The binder covered a largely helical surface of a Flavobacteriaceae sensor of an ECF-type sigma factor, along with the loop following one of those helices. This surface mixed hydrophobic side chains with many arginines and lysines. The binder was a nanobody, and residues were numbered sequentially along each chain, without an antibody numbering scheme.

Target sequence: MNKLLYIGMLAAMLMTSAVFYGQNKPDRNKLKALKVAFFTERLSLSAKEAEVFWPLYNEYEEKKESLREREKSEIYEKLKNAESISESEAQNLLQQYLELEEQQEELDNEYFNRIAKTITARKTLMMFRAEYEFRRQLIKRYSEKQSGRRN

Starting nanobody: QVQLVESGGGLVQAGGSLRLSCAASGSTFSDYAYGWYRQAPGKQRELVAVIVDAGVTNYADSVEGRSTISSDNAKNTVYLQLSSLKPEDTAVYYCNALLKSLLFSDDDYDYWGQGTQVTVSS

Predicted starting complex, target first:
Amino acid sequence: MNKLLYIGMLAAMLMTSAVFYGQNKPDRNKLKALKVAFFTERLSLSAKEAEVFWPLYNEYEEKKESLREREKSEIYEKLKNAESISESEAQNLLQQYLELEEQQEELDNEYFNRIAKTITARKTLMMFRAEYEFRRQLIKRYSEKQSGRRN
Amino acid sequence: QVQLVESGGGLVQAGGSLRLSCAASGSTFSDYAYGWYRQAPGKQRELVAVIVDAGVTNYADSVEGRSTISSDNAKNTVYLQLSSLKPEDTAVYYCNALLKSLLFSDDDYDYWGQGTQVTVSS
């Protein structure tokens, strides 16, 4: 038995394992793929533009989600009891909230300027519109799906 | 698994207002589209409003201009504000959650709350 056949069998086993673990997140990956197709068309991204744009956009989205999760876990879970926390605790929480809001604005500024250098400022503005239009498409699909399930 | 709990229903005079709340737990709030439905006695359940993100909403004709759906990601909560209430708005109101990614598939797996009663007296 040669080395090639053994390596092929190992690769198949690894691919099988990755598929099973990947199924824990198929809905997010599927939604991302739909967004990629939608944005690529709406922005008229060339292959070269898409090759540079998508890693940058995805990095932005990951960092933005990380900040949202920090804000939720560090701030908003504590705000459930805002009426019962002391003024000192409230002051600390307010400052932490303002710092997280500032970090979000800094993230937006950094990445939108970098994206504009990659695909132009015009296409960056069209990206904001495409993001809104994609959300409107989700609403349309929800309504269509629920009409088919009426009753 | 998302669990949905509605609240805020009750008895209200015609012309009044109510705010319904739907608390979501057990999953990432922003992954879902949310809808409010209602079912009056002897009638089919009907869609009232849907929200996919802040400010991205749609309404049934029967409540257009008298209702507002909104969300608070920090509280994992969806709201339905009803105003200028009529006796015809009397129903059990239900919250629904559906994964955004499933909106483009034939799968129809979604989650429902227990419902909250709204009664509008004349």

All structures and outcomes here came from computation, and no affinity was measured. In the starting model, CDR2 lay against target Arg135 to Ile139, while CDR3 reached from target Asp27 and Leu31 across to Arg141, Lys145 and Arg149. Target Tyr142 sat among residues from all three CDRs and the framework. Each step was compared with the baseline, the best design up to that point.

## Step 1: position 100

The CDR3 replacement p.Lys100Leu ranked better and became the baseline. Lys100 had rested against target Leu31, whereas leucine reached both Leu31 and target Leu138. An uncharged, hydrophobic side chain probably suited this pair of leucines better than one ending in a positive charge.

Elsewhere, binder Val56 gained contact with target Tyr132, and binder Asp31 was no longer close to the like charge of target Asp27. Binder Gly35 lost its backbone hydrogen bond to target Tyr142, and binder Leu99 came away from Asp27.

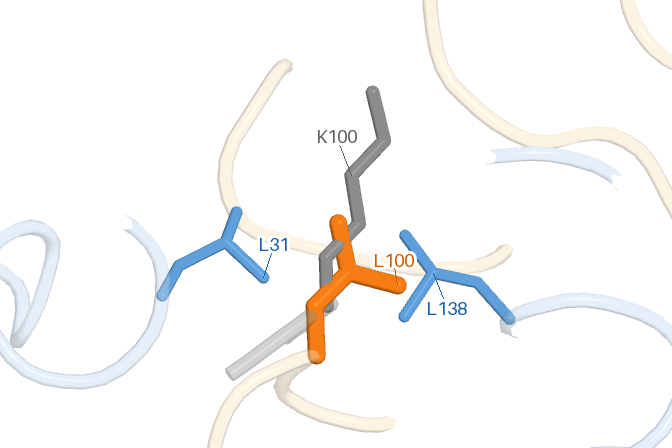
The site of p.Lys100Leu beside target Leu31 and Leu138, with the old side chain in gray, the new one in orange and target residues in blue. In every panel, a dashed line is a polar contact in that particular model; the text follows the consensus of the predictions, so the two can differ.

## Step 2: positions 31 and 53

Together, p.Asp31Ser/p.Asp53Lys ranked far worse. In the baseline, Asp31 in CDR1 had formed a salt bridge with target Arg28, and Asp53 in CDR2 another with target Arg135. The variant could not be placed reliably on the target. Removing both acids and putting a lysine near an arginine plausibly spoiled the charge match, although the two effects could not be separated.

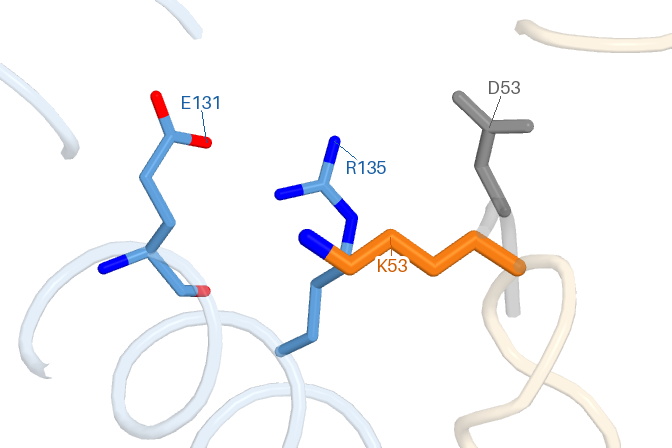
The p.Asp53Lys replacement near target Glu131 and Arg135, with the variant overlaid on the earlier design's pose.

## Step 3: position 110

With p.Asp110Ser in CDR3, the ranking stayed about level, and the baseline was kept. Aspartate had made a hydrogen bond to target Gln146 and a salt bridge with target Arg149, while serine only grazed Gln146. These loop contacts seemed dispensable, perhaps because exposed polar groups can be satisfied just as well by water.

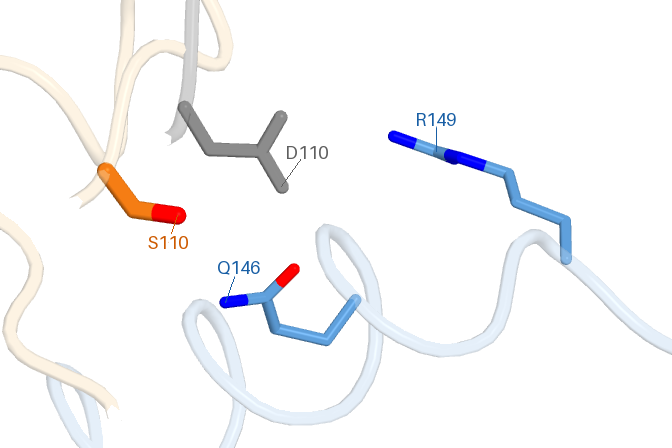
The p.Asp110Ser replacement with target Gln146 and Arg149.

## Step 4: position 56

In CDR2, p.Val56Thr was computed to be roughly neutral and was not adopted. Valine had lain against target Tyr132, Arg135, Arg136 and Ile139. Threonine, similar in shape but carrying a hydroxyl, kept the last three contacts and added a hydrogen bond to Arg135. That bond may have offset the loss of Tyr132 and of the contact between binder Leu47 and target Tyr142.

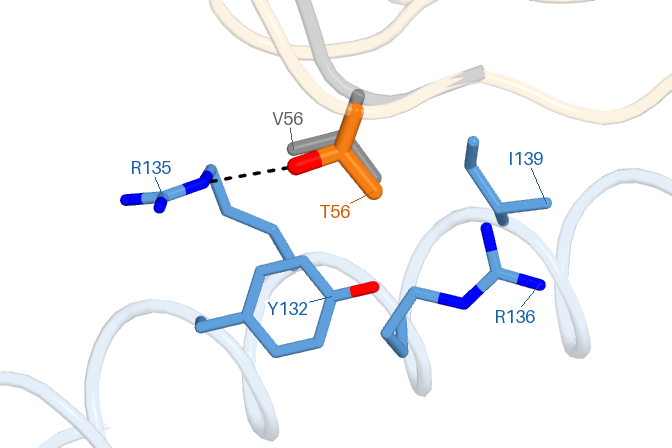
The p.Val56Thr replacement among target Tyr132, Arg135, Arg136 and Ile139.

## Step 5: position 100

The CDR3 replacement p.Leu100Asn ranked worse and was dropped. Leucine had bridged target Leu31 and Leu138, but with asparagine the binding geometry was uncertain. The two residues are similar in size, so the likely problem was a polar amide facing side chains that offered it no hydrogen bonds.

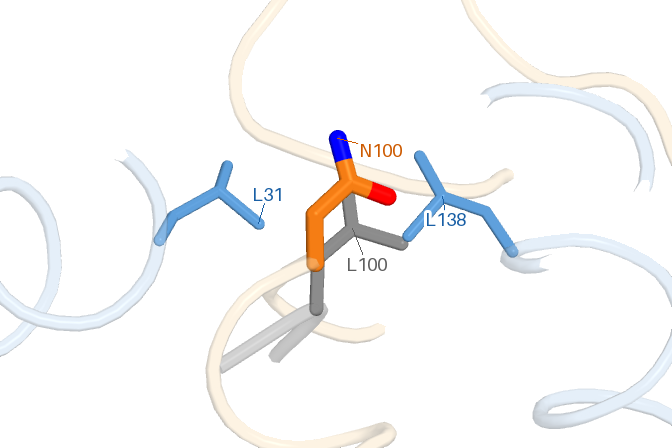
The p.Leu100Asn replacement beside target Leu31 and Leu138.

## Step 6: positions 54 and 103

The pair p.Ala54Val/p.Leu103Gln was computed to be strongly unfavorable. Ala54 in CDR2 had had no consistent partner on the target. Leu103 in CDR3 had nestled against target Leu138, Arg141 and Tyr142, with a backbone hydrogen bond to Arg141. No dependable model of the complex emerged. A polar glutamine in that largely hydrophobic niche was the more obvious suspect, but the valine could also have contributed.

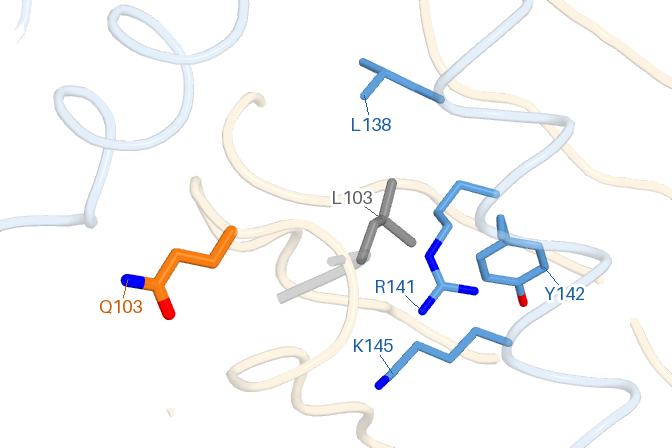
The p.Leu103Gln replacement with target Leu138, Arg141, Tyr142 and Lys145, superimposed on the earlier design's pose.

## Step 7: position 107

Introducing p.Asp107Asn into CDR3 made little difference to the ranking, so the baseline stood. Asp107 had been linked to target Lys145 by a backbone hydrogen bond, and asparagine only brushed that lysine. The aspartate had formed no salt bridge, which may explain why its charge was not missed.

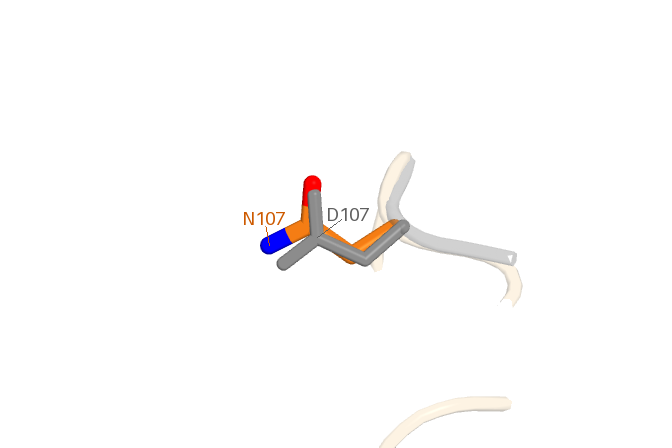
The p.Asp107Asn replacement, with the old binder laid onto the new pose and no target residue near enough to be drawn.

## Step 8: position 52

The variant carrying p.Val52Pro in CDR2 ranked much worse. Valine had fitted against target Arg135, Leu138 and Ile139, and the proline variant had no convincing placement. Proline restricts the backbone and lacks an amide hydrogen, so it may have distorted CDR2 as well as removing a well-fitting branched side chain.

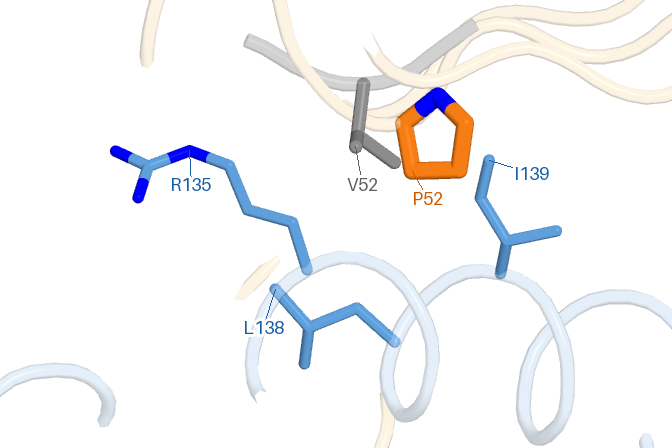
The p.Val52Pro replacement against target Arg135, Leu138 and Ile139, shown on the earlier design's pose.

## Step 9: positions 99 and 100

Combining p.Leu99Trp/p.Leu100Ile in CDR3 was computed to be highly unfavorable. Leu99 had made no lasting target contact in the baseline, while Leu100 had touched target Leu31 and Leu138. The variant's position on the target was unresolved. The bulky tryptophan might have crowded the loop, or isoleucine, which branches closer to the backbone, might have fitted the leucine pair poorly. Neither was tested alone.

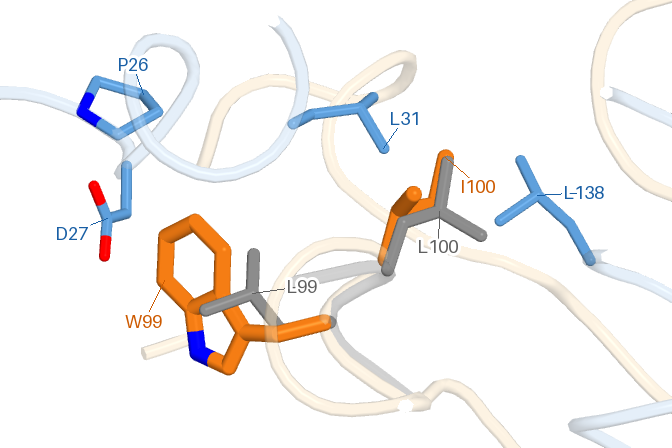
The p.Leu99Trp/p.Leu100Ile replacements with target Pro26, Asp27, Leu31 and Leu138, overlaid on the earlier design's pose.

## Step 10: position 96

At the base of CDR3, p.Asn96Ile ranked worse and was set aside. Asparagine had formed a hydrogen bond with target Tyr142, and the isoleucine variant gave no trustworthy arrangement of the two chains. Isoleucine's side chain cannot form hydrogen bonds, which suggested that this position benefited from a polar group.

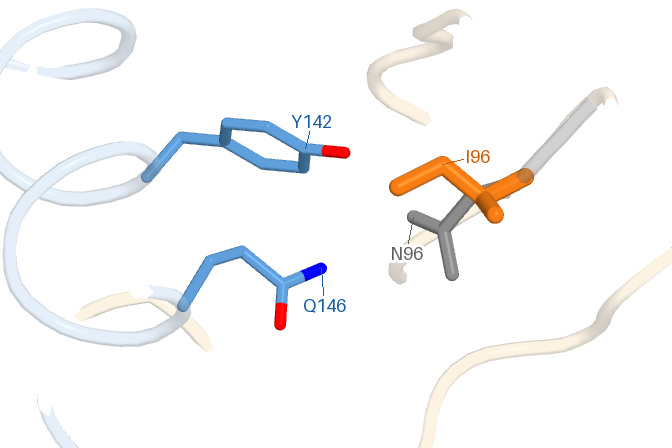
The p.Asn96Ile replacement near target Tyr142 and Gln146, placed on the earlier design's pose.

## Step 11: position 30

The CDR1 replacement p.Ser30Tyr ranked about the same as the baseline and was not retained. Serine had had no regular target contact. The longer tyrosine reached target Arg68, while binder Leu47 lost touch with target Tyr142. An added contact at the rim of the interface apparently brought no net benefit.

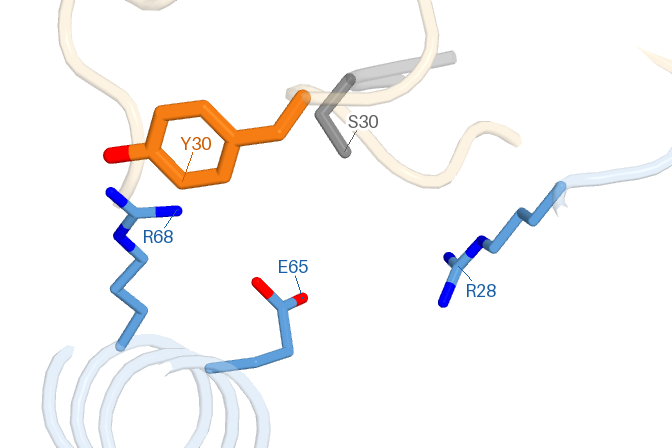
The p.Ser30Tyr replacement with target Arg28, Glu65 and Arg68.

## Step 12: position 54

For p.Ala54Asp in CDR2, the computed effect was negligible, and the baseline remained. Neither alanine nor aspartate engaged the target consistently, and the contact between binder Leu47 and target Tyr142 again disappeared. An extra acid near a basic surface seemed to do little without a partner. This tolerance also pointed toward p.Leu103Gln as the cause in step 6, though valine itself was never isolated here.

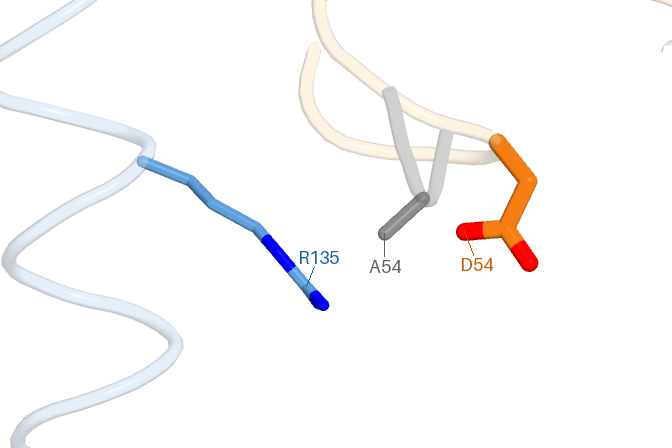
The p.Ala54Asp replacement and target Arg135.

## Step 13: positions 50 and 53

The CDR2 pair p.Val50Ile/p.Asp53Thr ranked far below the baseline. Val50 had sat against target Ile139 and Tyr142, and Asp53 had paired with target Arg135. The variant could not be docked with confidence. Crowding by the extra carbon of isoleucine, loss of the salt bridge, or both could have been responsible.

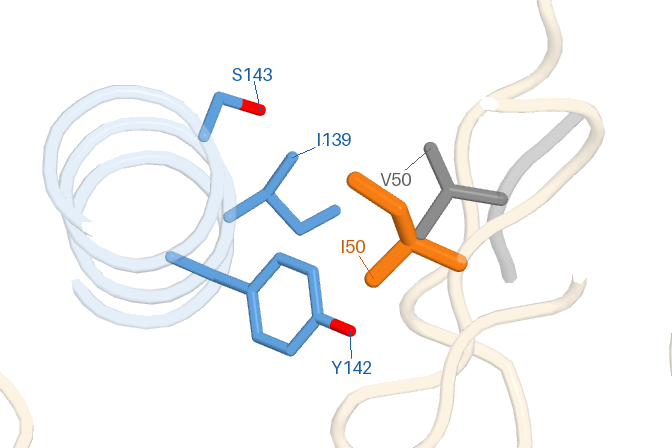
The p.Val50Ile replacement with target Ile139, Tyr142 and Ser143.

## Step 14: position 50

On its own, p.Val50Leu in CDR2 was computed to be very unfavorable. Valine's contacts with target Ile139 and Tyr142 gave way to an ill-defined complex. Since leucine preserved the hydrophobic character, size or shape was the likely cause. The space against these two residues appeared too tight for a larger side chain.

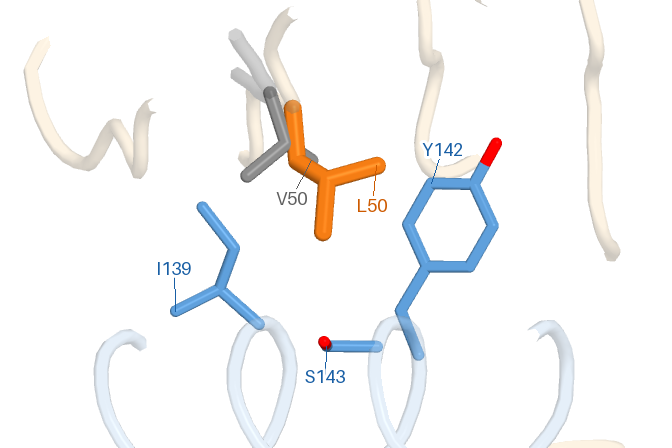
The p.Val50Leu replacement with target Ile139, Tyr142 and Ser143.

## Step 15: position 96

The CDR3 replacement p.Asn96Arg was computed to be favorable and became the new baseline. Asparagine's only contact had been its hydrogen bond to target Tyr142. Arginine lay along that tyrosine, made a backbone hydrogen bond with it, and also bonded to the backbone of target Lys145 and Gln146. Its reach and its several hydrogen-bond donors, both lacking in isoleucine, probably let it hold the loop's carbonyl groups despite the positive charges nearby.

The neighboring contacts shifted too. Binder Gly35 regained its backbone hydrogen bond to Tyr142. In the framework, Tyr37 lost hydrogen bonds to Tyr142 and Gln146 but met target Ser147, and Leu47 moved from Tyr142 to target Ser143.

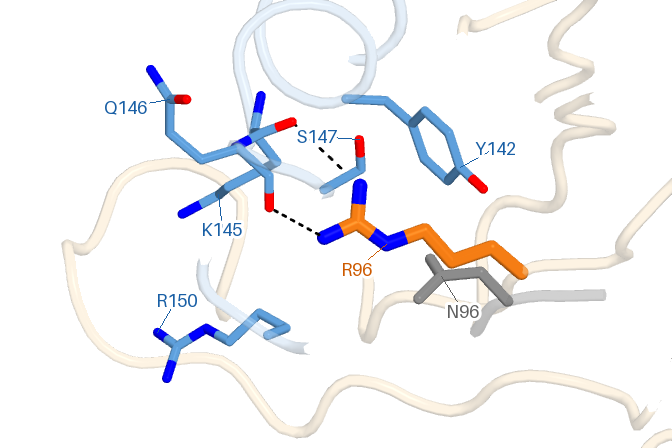
The p.Asn96Arg replacement with target Tyr142, Lys145, Gln146, Ser147 and Arg150.

## Step 16: positions 50 and 101

The combination p.Val50Ala/p.Ser101Gly ranked better and was carried forward. Alanine in CDR2 kept both of valine's contacts, with target Ile139 and Tyr142. In CDR3, Ser101 had touched and hydrogen-bonded to target Asp27, whereas glycine only skimmed target Asp27, Lys30 and Leu31.

Binder Thr28 and Asn58 gained hydrogen bonds to target Arg28 and Ser143, respectively, and binder Leu102 settled against Asp27. Binder Asp53 and Leu102 lost backbone hydrogen bonds to target Arg135 and Lys145, and binder Phe104 left target Leu138. Alanine may have eased a tight fit, consistent with the leucine result, or glycine may have let CDR3 relax. Neither could be credited alone.

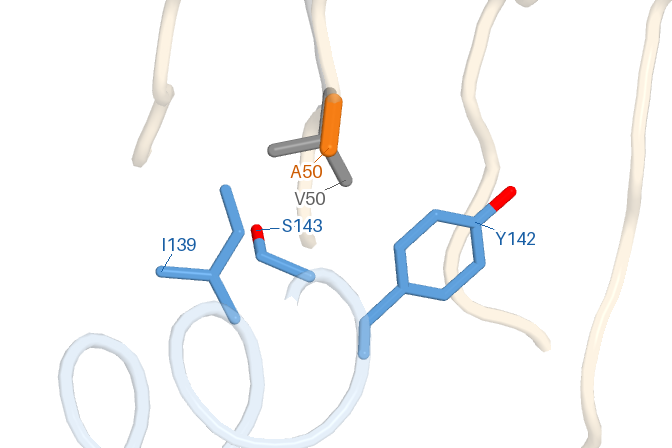
The p.Val50Ala replacement with target Ile139, Tyr142 and Ser143.

The best design overall carried p.Val50Ala/p.Asn96Arg/p.Lys100Leu/p.Ser101Gly. It ranked far better than the starting nanobody, and its predicted interface was moderately confident.

Final nanobody: QVQLVESGGGLVQAGGSLRLSCAASGSTFSDYAYGWYRQAPGKQRELVAAIVDAGVTNYADSVEGRSTISSDNAKNTVYLQLSSLKPEDTAVYYCRALLLGLLFSDDDYDYWGQGTQVTVSS

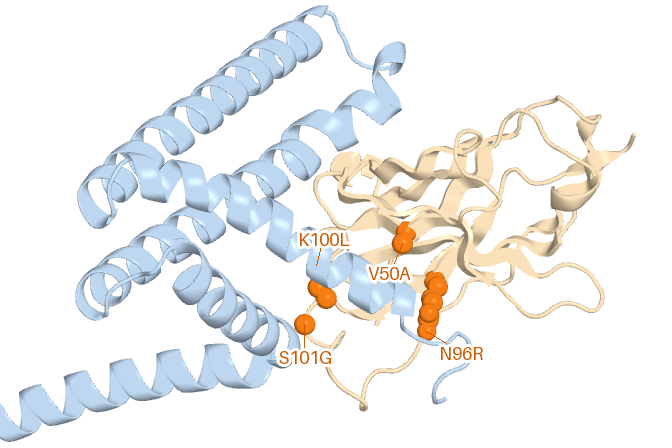
The whole final complex, with the target in pale blue, the binder in pale orange and the side chains that differ from the start as orange spheres.

The predictions favored a binder built around target Leu138, Ile139 and Tyr142, extending to target Leu31 on one side and the loop at Lys145 and Gln146 on the other. On the binder, they favored leucine at 100 over lysine or asparagine, and arginine at 96 to reach the loop's backbone. Position 50 suited a small side chain, either valine or, alongside Gly101, alanine. Val52 appeared worth keeping, as did Leu103, Asp31 and Asp53, although those three were changed only in pairs and Asp53 had no salt bridge in the final model. The replacements tried at 30, 56, 107 and 110, and aspartate at 54, offered no predicted gain. The features to avoid were extra bulk at 50, proline at 52, isoleucine at 96 and polar side chains facing the target's leucines.